User: Which surface of the putative Amoebiasin-2 from Entamoeba invadens does this two-helix minibinder cover?

Target: MNISLLFVLLIGAFSVKTRLTEKENEKVIKVKLEDTIEINVRTNPTTGYDWNMKLNNAKLILSSDTTTAVPHEPSMVGFPSDRLFVLKPQEPGTTIIELNYIRPWMPDNAARKLKYTIIIQ

Starting binder: SNESEEEKKQKFIAYLRKMIKQLEQHIKLTYNVIEELYREIEEGDGKDLEEKKKEYEENIELLIMIIDNLKQAKAKLEKLLQ

Co-folded model of the target and the binder:
């Protein structure tokens, strides 16, 4: 066994936070089983809209879902917030994360849709 | 998960109640922004007057939208609680 292979195994033991935003929409993201996935998306509940998350299987679980108000500035319309979803892999495989930007009383009328394909290795 | 229909309904009701509280808070905040802009337009030295008038009108339109969203959310909640 060469030294290069052993070194790769040691580096691979670190857990990593994979940070996603709207920029990664429709992309395929590879993560390790020990990693954490964070999705940070802007929301503006002033407009009645907010994100609704759907997972197609249990290979990822949602471990936290927090909302933080964006400090108000004079140029802002309404009172936006940042929403942070934290997800944890449970087993190897593929999971699709869908986020739909809806008003909850009109769930069939998404104004924005995001899709992330997560490959858990 | 094998979440029951009643559990899904109760989660949706809780989410609607949270959204309604946020909209009510945003009405109060938007009203305060409108009052401050009106005061600045009437009592200010005229600097940035056109910009302030535009912001005033935009916030009036926003307030109308929030009130309409609140009415719709409350109507949906009331229907679910029947």
């Amino acid at each position: 066994m060469n030294i290069s292979l052993l070194f790769v195994l040691l580096i691979g033991a670190f857990s990593v936070k994979t940070r996603l935003t709207e920029k990664e929409n429709e992309k395929v993201i590879k993560v390790k089983l020990e990693d954490t996935i964070e999705i940070n998306v802007r929301t503006n509940p002033t407009t009645g809209y907010d994100w609704n998350m759907k997972l197609n299987n249990a290979k990822l679980i949602l471990s936290s879902d927090t909302t933080t108000a964006v400090p108000h500035e004079p140029s802002m319309v309404g009172f936006p917030s940042d929403r942070l979803f934290v997800l944890k892999p449970q087993e190897p495989g593929t999971t699709i994360i869908e986020l739909n930007y809806i008003r909850p009383w009109m769930p069939d009328n998404a104004a924005r849709k995001l899709k992330y394909t997560i490959i858990i290795q | 998960s094998n979440e029951s229909e009643e559990e899904k309904k109760q989660k949706f009701i809780a989410y609607l109640r949270k959204m309604i509280k946020q909209l009510e808070q945003h009405i109060k905040l938007t009203y305060n922004v409108i009052e401050e802009l009106y005061r600045e337009i009437e009592e200010g030295d005229g600097k940035d007057l056109e910009e302030k008038k535009k912001e005033y009108e935009e916030n009036i339109e926003l307030l109308i939208m929030i009130i309409d969203n609140l009415k719709q959310a409350k109507a949906k909640l009331e229907k679910l609680l029947q």

Model: It lies across the target's P45 to G48 stretch, with F79 on one side and R103, P104 and W105 on the other. All structures and binding effects here are computed estimates, untested by experiment. Each mutant is compared with the parent, the best binder so far.

User: The binder's F12 rests on target P104, and its L62 on target T46. What do F12R and L62M do?

Model: The mutant ranks far worse, and no reliable pose emerges. Arginine may be too polar for the proline ring, or methionine may fit T46 poorly.

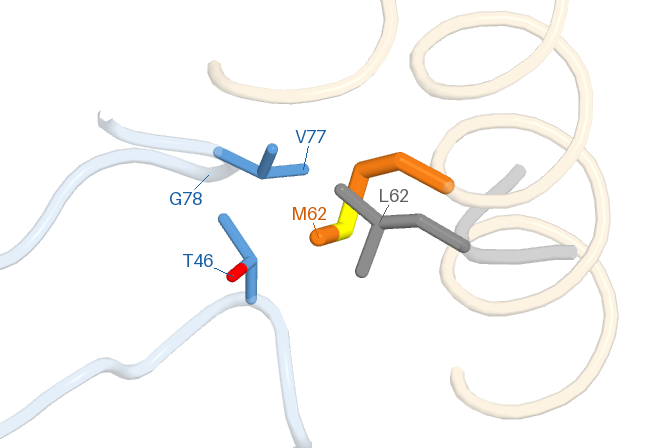
L62M near target T46, V77 and G78, with the old side chain gray, the new one orange and target residues blue. Here and below, any dashes link polar atoms that lie close in one sampled model; the text follows the consensus of the predictions, so the two can differ.

User: What about L23I and Q72R? Both original residues touch target W105, and Q72 hydrogen-bonds to it.

Model: A large drop in affinity is expected. The binding mode is uncertain, though isoleucine's branching near the backbone or arginine's bulk could disturb the fit around the tryptophan.

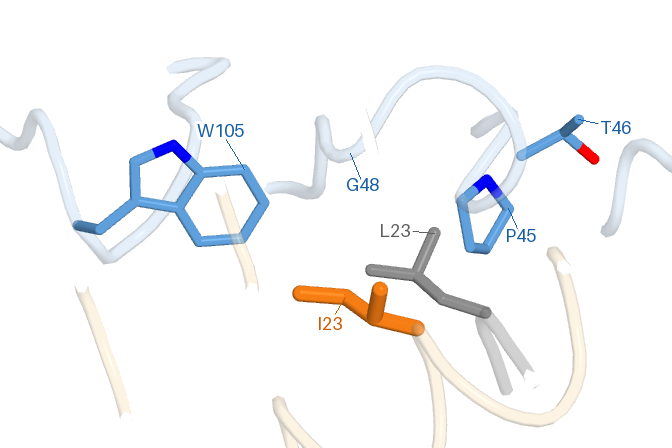
L23I overlaid on the parent's pose, near target P45, T46, G48 and W105.

User: And L29I, where the leucine meets target F79, with Q72E beside target W105?

Model: This ranks worse, without a dependable placement. Isoleucine may reach F79 less well, or a negative charge may suit the tryptophan poorly.

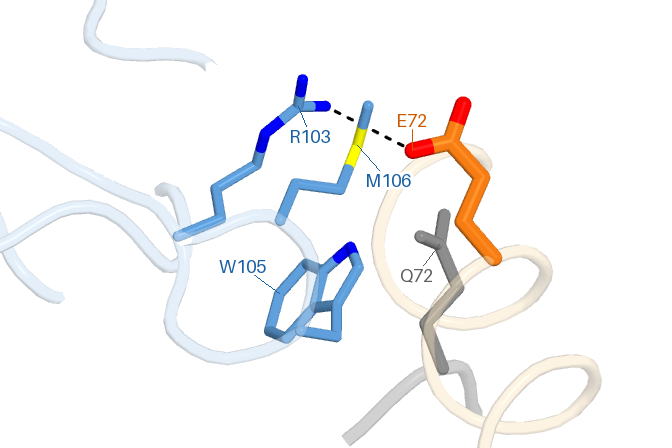
Q72E near target R103, W105 and M106.

User: Suppose L29I, at target F79, comes with A73M, whose alanine touches target W105?

Model: That ranks much worse, and the complex is again uncertain. Methionine may need more room than W105 leaves, but L29I could also contribute.

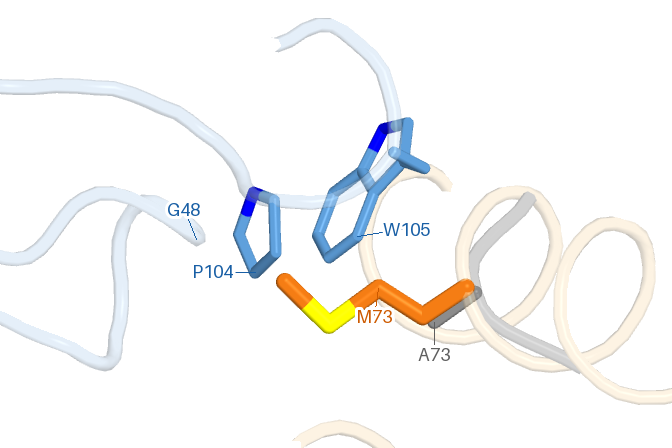
A73M overlaid on the parent's pose, near target G48, P104 and W105.

User: How do F12V and Q22I fare? F12 lies on target P104, while Q22 only grazes target P45.

Model: They are expected to enhance affinity greatly, and this mutant becomes the parent. I22 settles against P45, plausibly because a nonpolar side chain suits proline, while V12 hardly reaches P104. The binder's Y15 gains hydrogen bonds to the backbone of target D50 and I102, although its H26 loses one to the target's T46 backbone. Either edit could drive the gain.

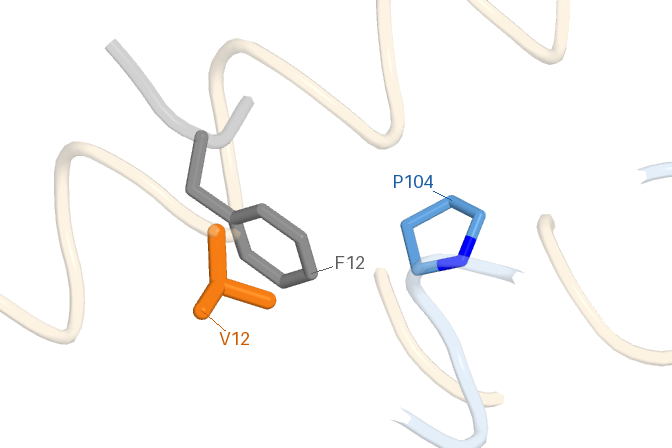
F12V beside target P104.

User: Y15 has those bonds and touches target P104, while M19 covers target P45, G48 and P104. What happens with Y15F and M19F?

Model: The pair ranks far worse. F15 gives up the hydrogen bonds and reaches target N52; F19 spreads onto target Y49, D50 and W105. The binder's L23 and M65 lose target T46 and T47, respectively, so the rigid ring at 19 may be wedging the helices away.

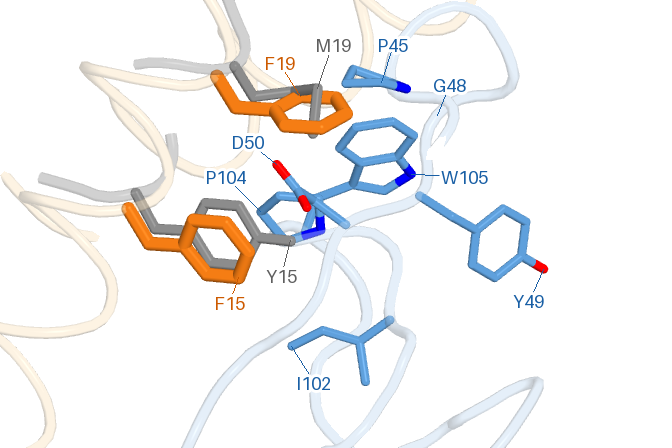
M19F and Y15F among target P45, G48, Y49, D50, I102, P104 and W105.

User: H26 hydrogen-bonds to target T46 and touches target F79, and A73 faces target W105. What of H26Y with A73I?

Model: Affinity is expected to fall sharply. No trustworthy pose results, but both replacements are larger and could crowd the interface.

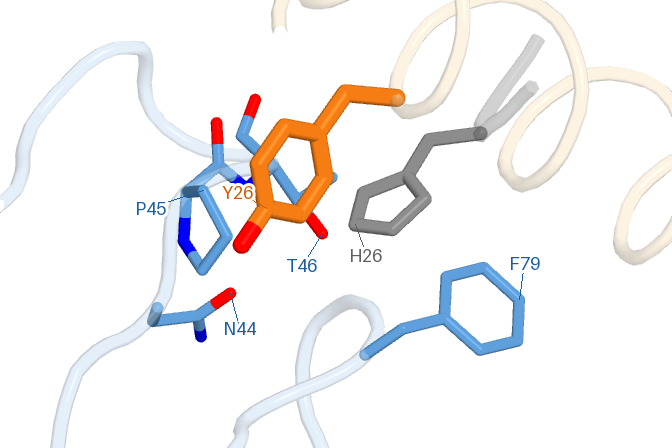
H26Y overlaid on the parent's pose, near target N44, P45, T46 and F79.

User: And L23R with A73L? Both original residues contact target W105, and L23 also meets target T46.

Model: This mutant ranks far below the parent, with its docking unresolved. Burying arginine's charge could be costly, and leucine may be too big for alanine's place.

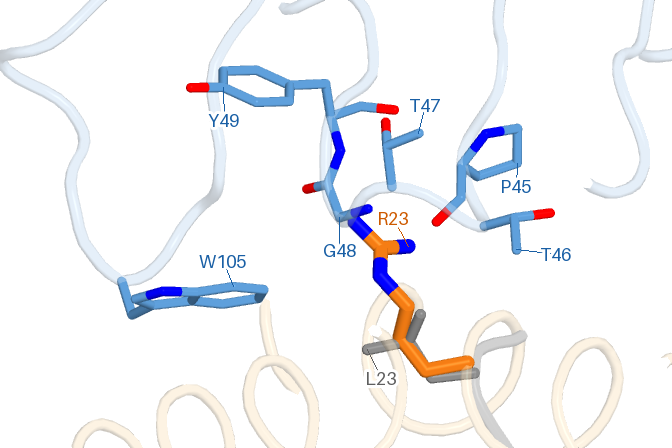
L23R overlaid on the parent's pose, near target P45, T46, T47, G48, Y49 and W105.

User: What about H26N and N69K? H26 bonds to target T46, while N69 bonds to the backbone of target T47 and touches W105.

Model: They are expected to reduce affinity greatly. There is no reliable complex to inspect, but both hydrogen bonds may depend on the length and shape of the original side chains.

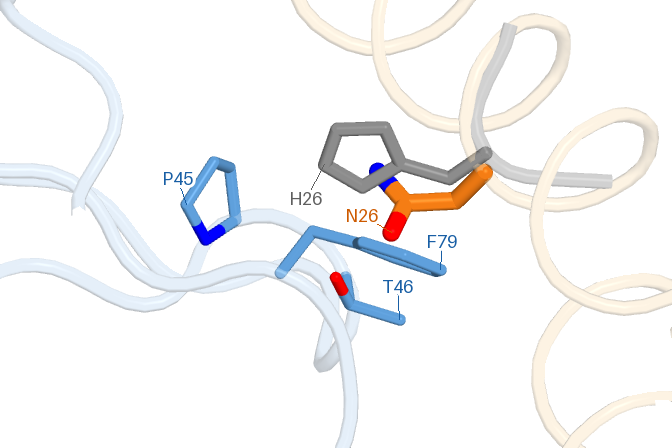
H26N overlaid on the parent's pose, near target P45, T46 and F79.

User: How does N69R, at that same T47 bond, do with A73I, facing target W105?

Model: It ranks far worse, and its placement is unclear. Both edits add bulk where compact residues probably let the second helix approach the tryptophan.

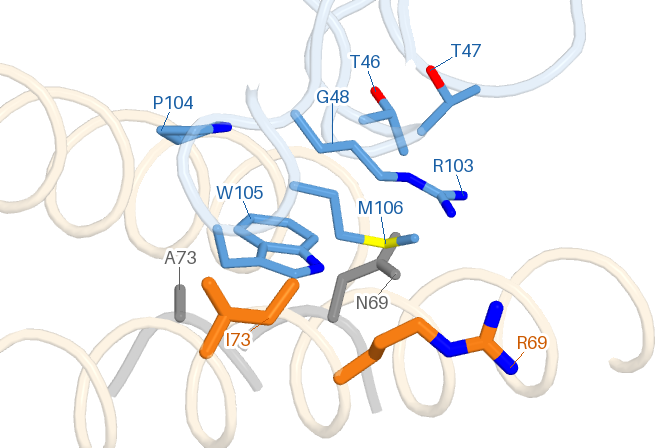
N69R and A73I near target T46, T47, G48, R103, P104, W105 and M106, overlaid on the parent's pose.

User: I22 sits on target P45, and V33 just brushes target F79. What do I22E and V33L bring?

Model: The mutant ranks worse. L33 reaches target V77, and E22 still touches P45 but lies near the like charge of target D50. The binder's K18 gains a salt bridge to D50 and a hydrogen bond to target T67, yet its H26 loses the bond to target T46. That loss and the repulsion may outweigh the gains.

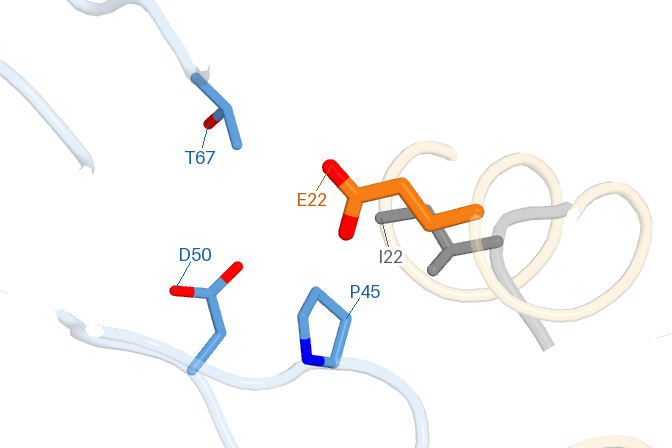
I22E near target P45, D50 and T67.

User: What about Y15F with Q72K? Y15 bonds to the backbone of target D50 and I102, and Q72 bonds to target W105.

Model: This ranks far better and is the new parent. Those hydrogen bonds vanish, but F15 lies against target D50, W51, N52, I102 and P104, K72 stays on W105, and the binder's M19 gains target Y49. Without a hydroxyl, the ring may nestle closer, though Q72K could share the credit. This also casts suspicion on M19F in the earlier Y15F mutant.

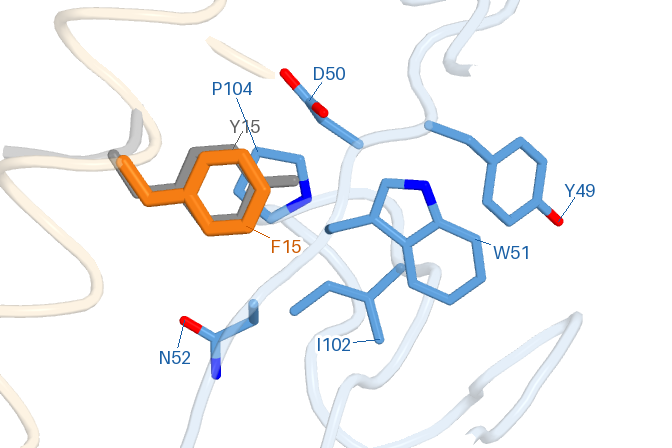
Y15F among target Y49, D50, W51, N52, I102 and P104.

User: V12 hardly reaches target P104, and E58 has no lasting target contact. What follows from V12F and E58A?

Model: Much weaker binding is expected. F12 touches target P104 and P107, but the binder's L16 loses target W105, so the ring may shift the helix. A58 remains without steady contact, and the contacts cannot show its contribution.

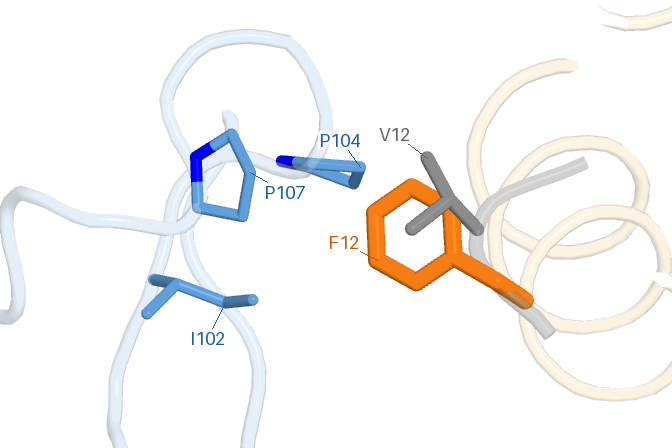
V12F near target I102, P104 and P107.

User: And E58A, away from the target, with M19F, whose methionine covers target P45, G48, Y49 and P104?

Model: Together they rank much worse. F19 adds target D50 and W105, while the binder's L16 leaves W105, its L23 leaves target T46, and its N69 loses the bond to target T47. The ring seems to gain contacts at its neighbors' expense, although E58A may matter too.

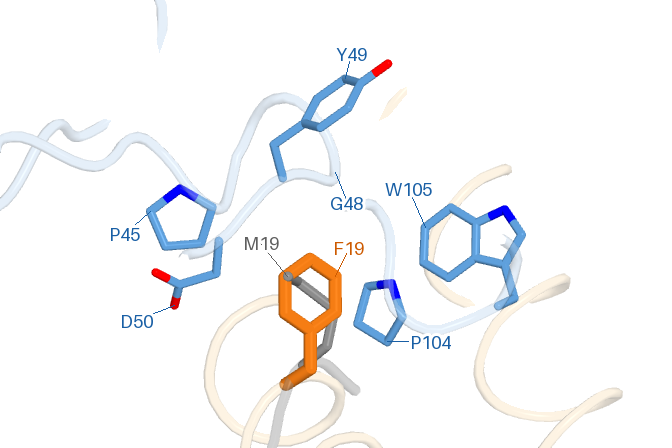
M19F among target P45, G48, Y49, D50, P104 and W105.

User: What if M19F, in that same spot, accompanies V33K? V33 skims target H72 and F79.

Model: Expected affinity drops steeply. F19 again reaches target D50 and W105, and K33 meets target S75 and V77. The binder's H26 bond and L62 contact with target T46 disappear, as does its M65 contact with target T47. Every M19F mutant loosens the hold on these threonines, suggesting that flexible methionine fits better, though the edit never appears alone.

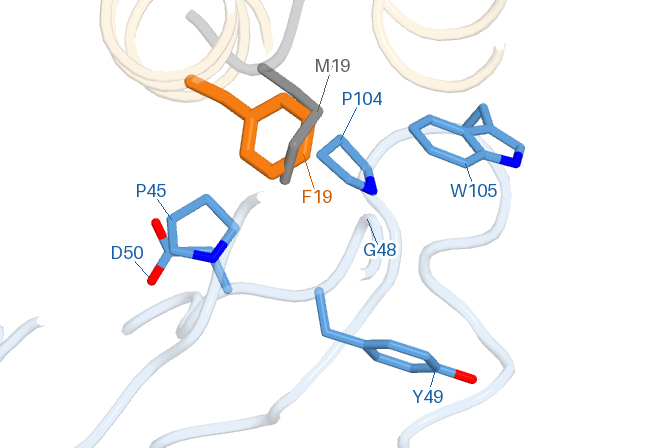
M19F near target P45, G48, Y49, D50, P104 and W105.

User: How about S1K and F15Y? S1 grazes target N56, and F15 rests on target D50, W51, N52, I102 and P104.

Model: The result ranks far worse. K1 makes no steady contact. Y15 regains its backbone hydrogen bonds but loses W51 and N52, and the binder's M19 loses target Y49. Since position 1 is peripheral, the hydroxyl is the likelier cause, perhaps by holding the ring out of its closer fit.

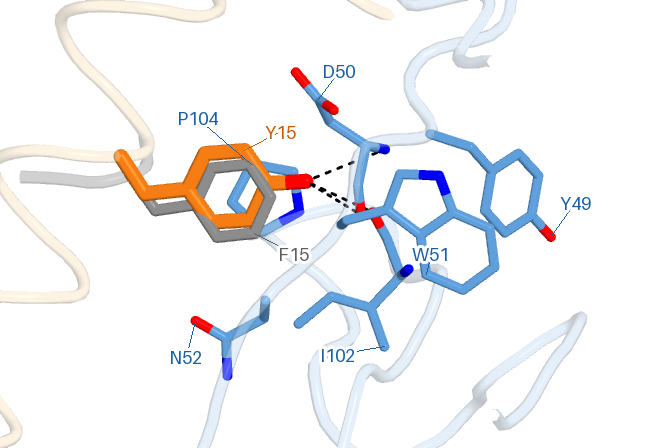
F15Y among target Y49, D50, W51, N52, I102 and P104.

User: What do L29V and L62A do? The leucines contact target F79 and T46, respectively.

Model: They are expected to reduce affinity. V29 keeps F79, but A62 no longer reaches T46, and the binder's M65 shifts from target T47 to T46. Shorter side chains probably leave this end of the interface underfilled.

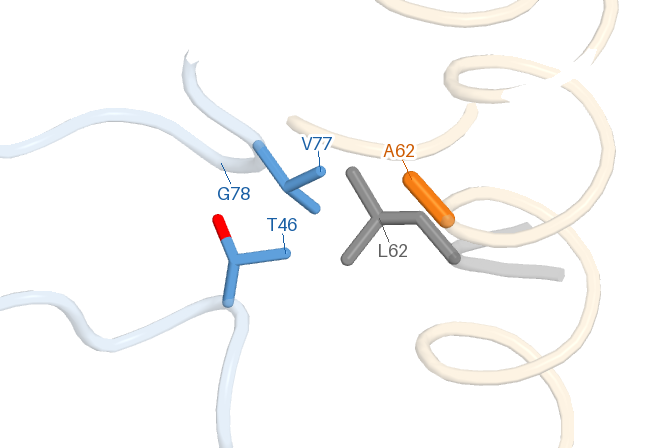
L62A near target T46, V77 and G78.

User: Which design is best overall, and what does this target want?

Model: The best carries F12V, Y15F, Q22I and Q72K. It ranks far better than the start, with a confidently predicted interface.

Final binder: SNESEEEKKQKVIAFLRKMIKILEQHIKLTYNVIEELYREIEEGDGKDLEEKKKEYEENIELLIMIIDNLKKAKAKLEKLLQ

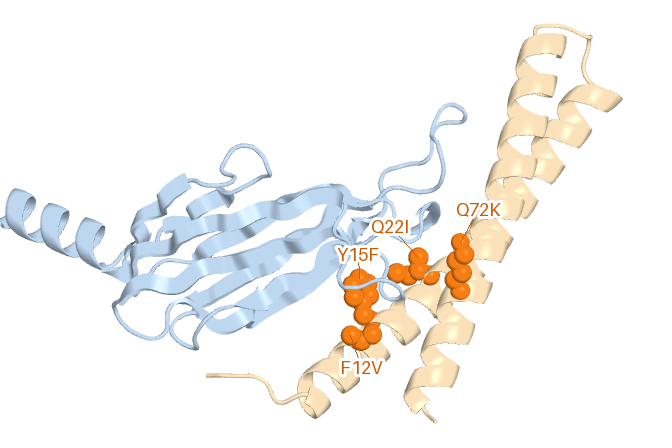
The final complex, with the target pale blue, the binder pale orange and side chains that differ from the start as orange spheres.

Because the edits come in pairs, individual preferences remain inferences. The predictions favor close nonpolar packing from the first helix: phenylalanine at 15 against target D50 to N52, I102 and P104, flexible methionine at 19 over target G48, and isoleucine at 22 on target P45, with a small valine at 12.

They also favor keeping the binder's H26 and N69 as hydrogen-bond partners for target T46 and the T47 backbone. Leucines at 23 and 62 cover T46, and leucine at 29 covers target F79. Target W105 is enclosed by the binder's L16, N69, K72, K76 and small A73.

The predictions argue against aromatic bulk at 12 or 19, a hydroxyl at 15, charge at 22 or 23, larger residues at 69 or 73, and shortening the leucines. Extra contacts seem of little use when they cost the hold on the target's T46, T47 or W105.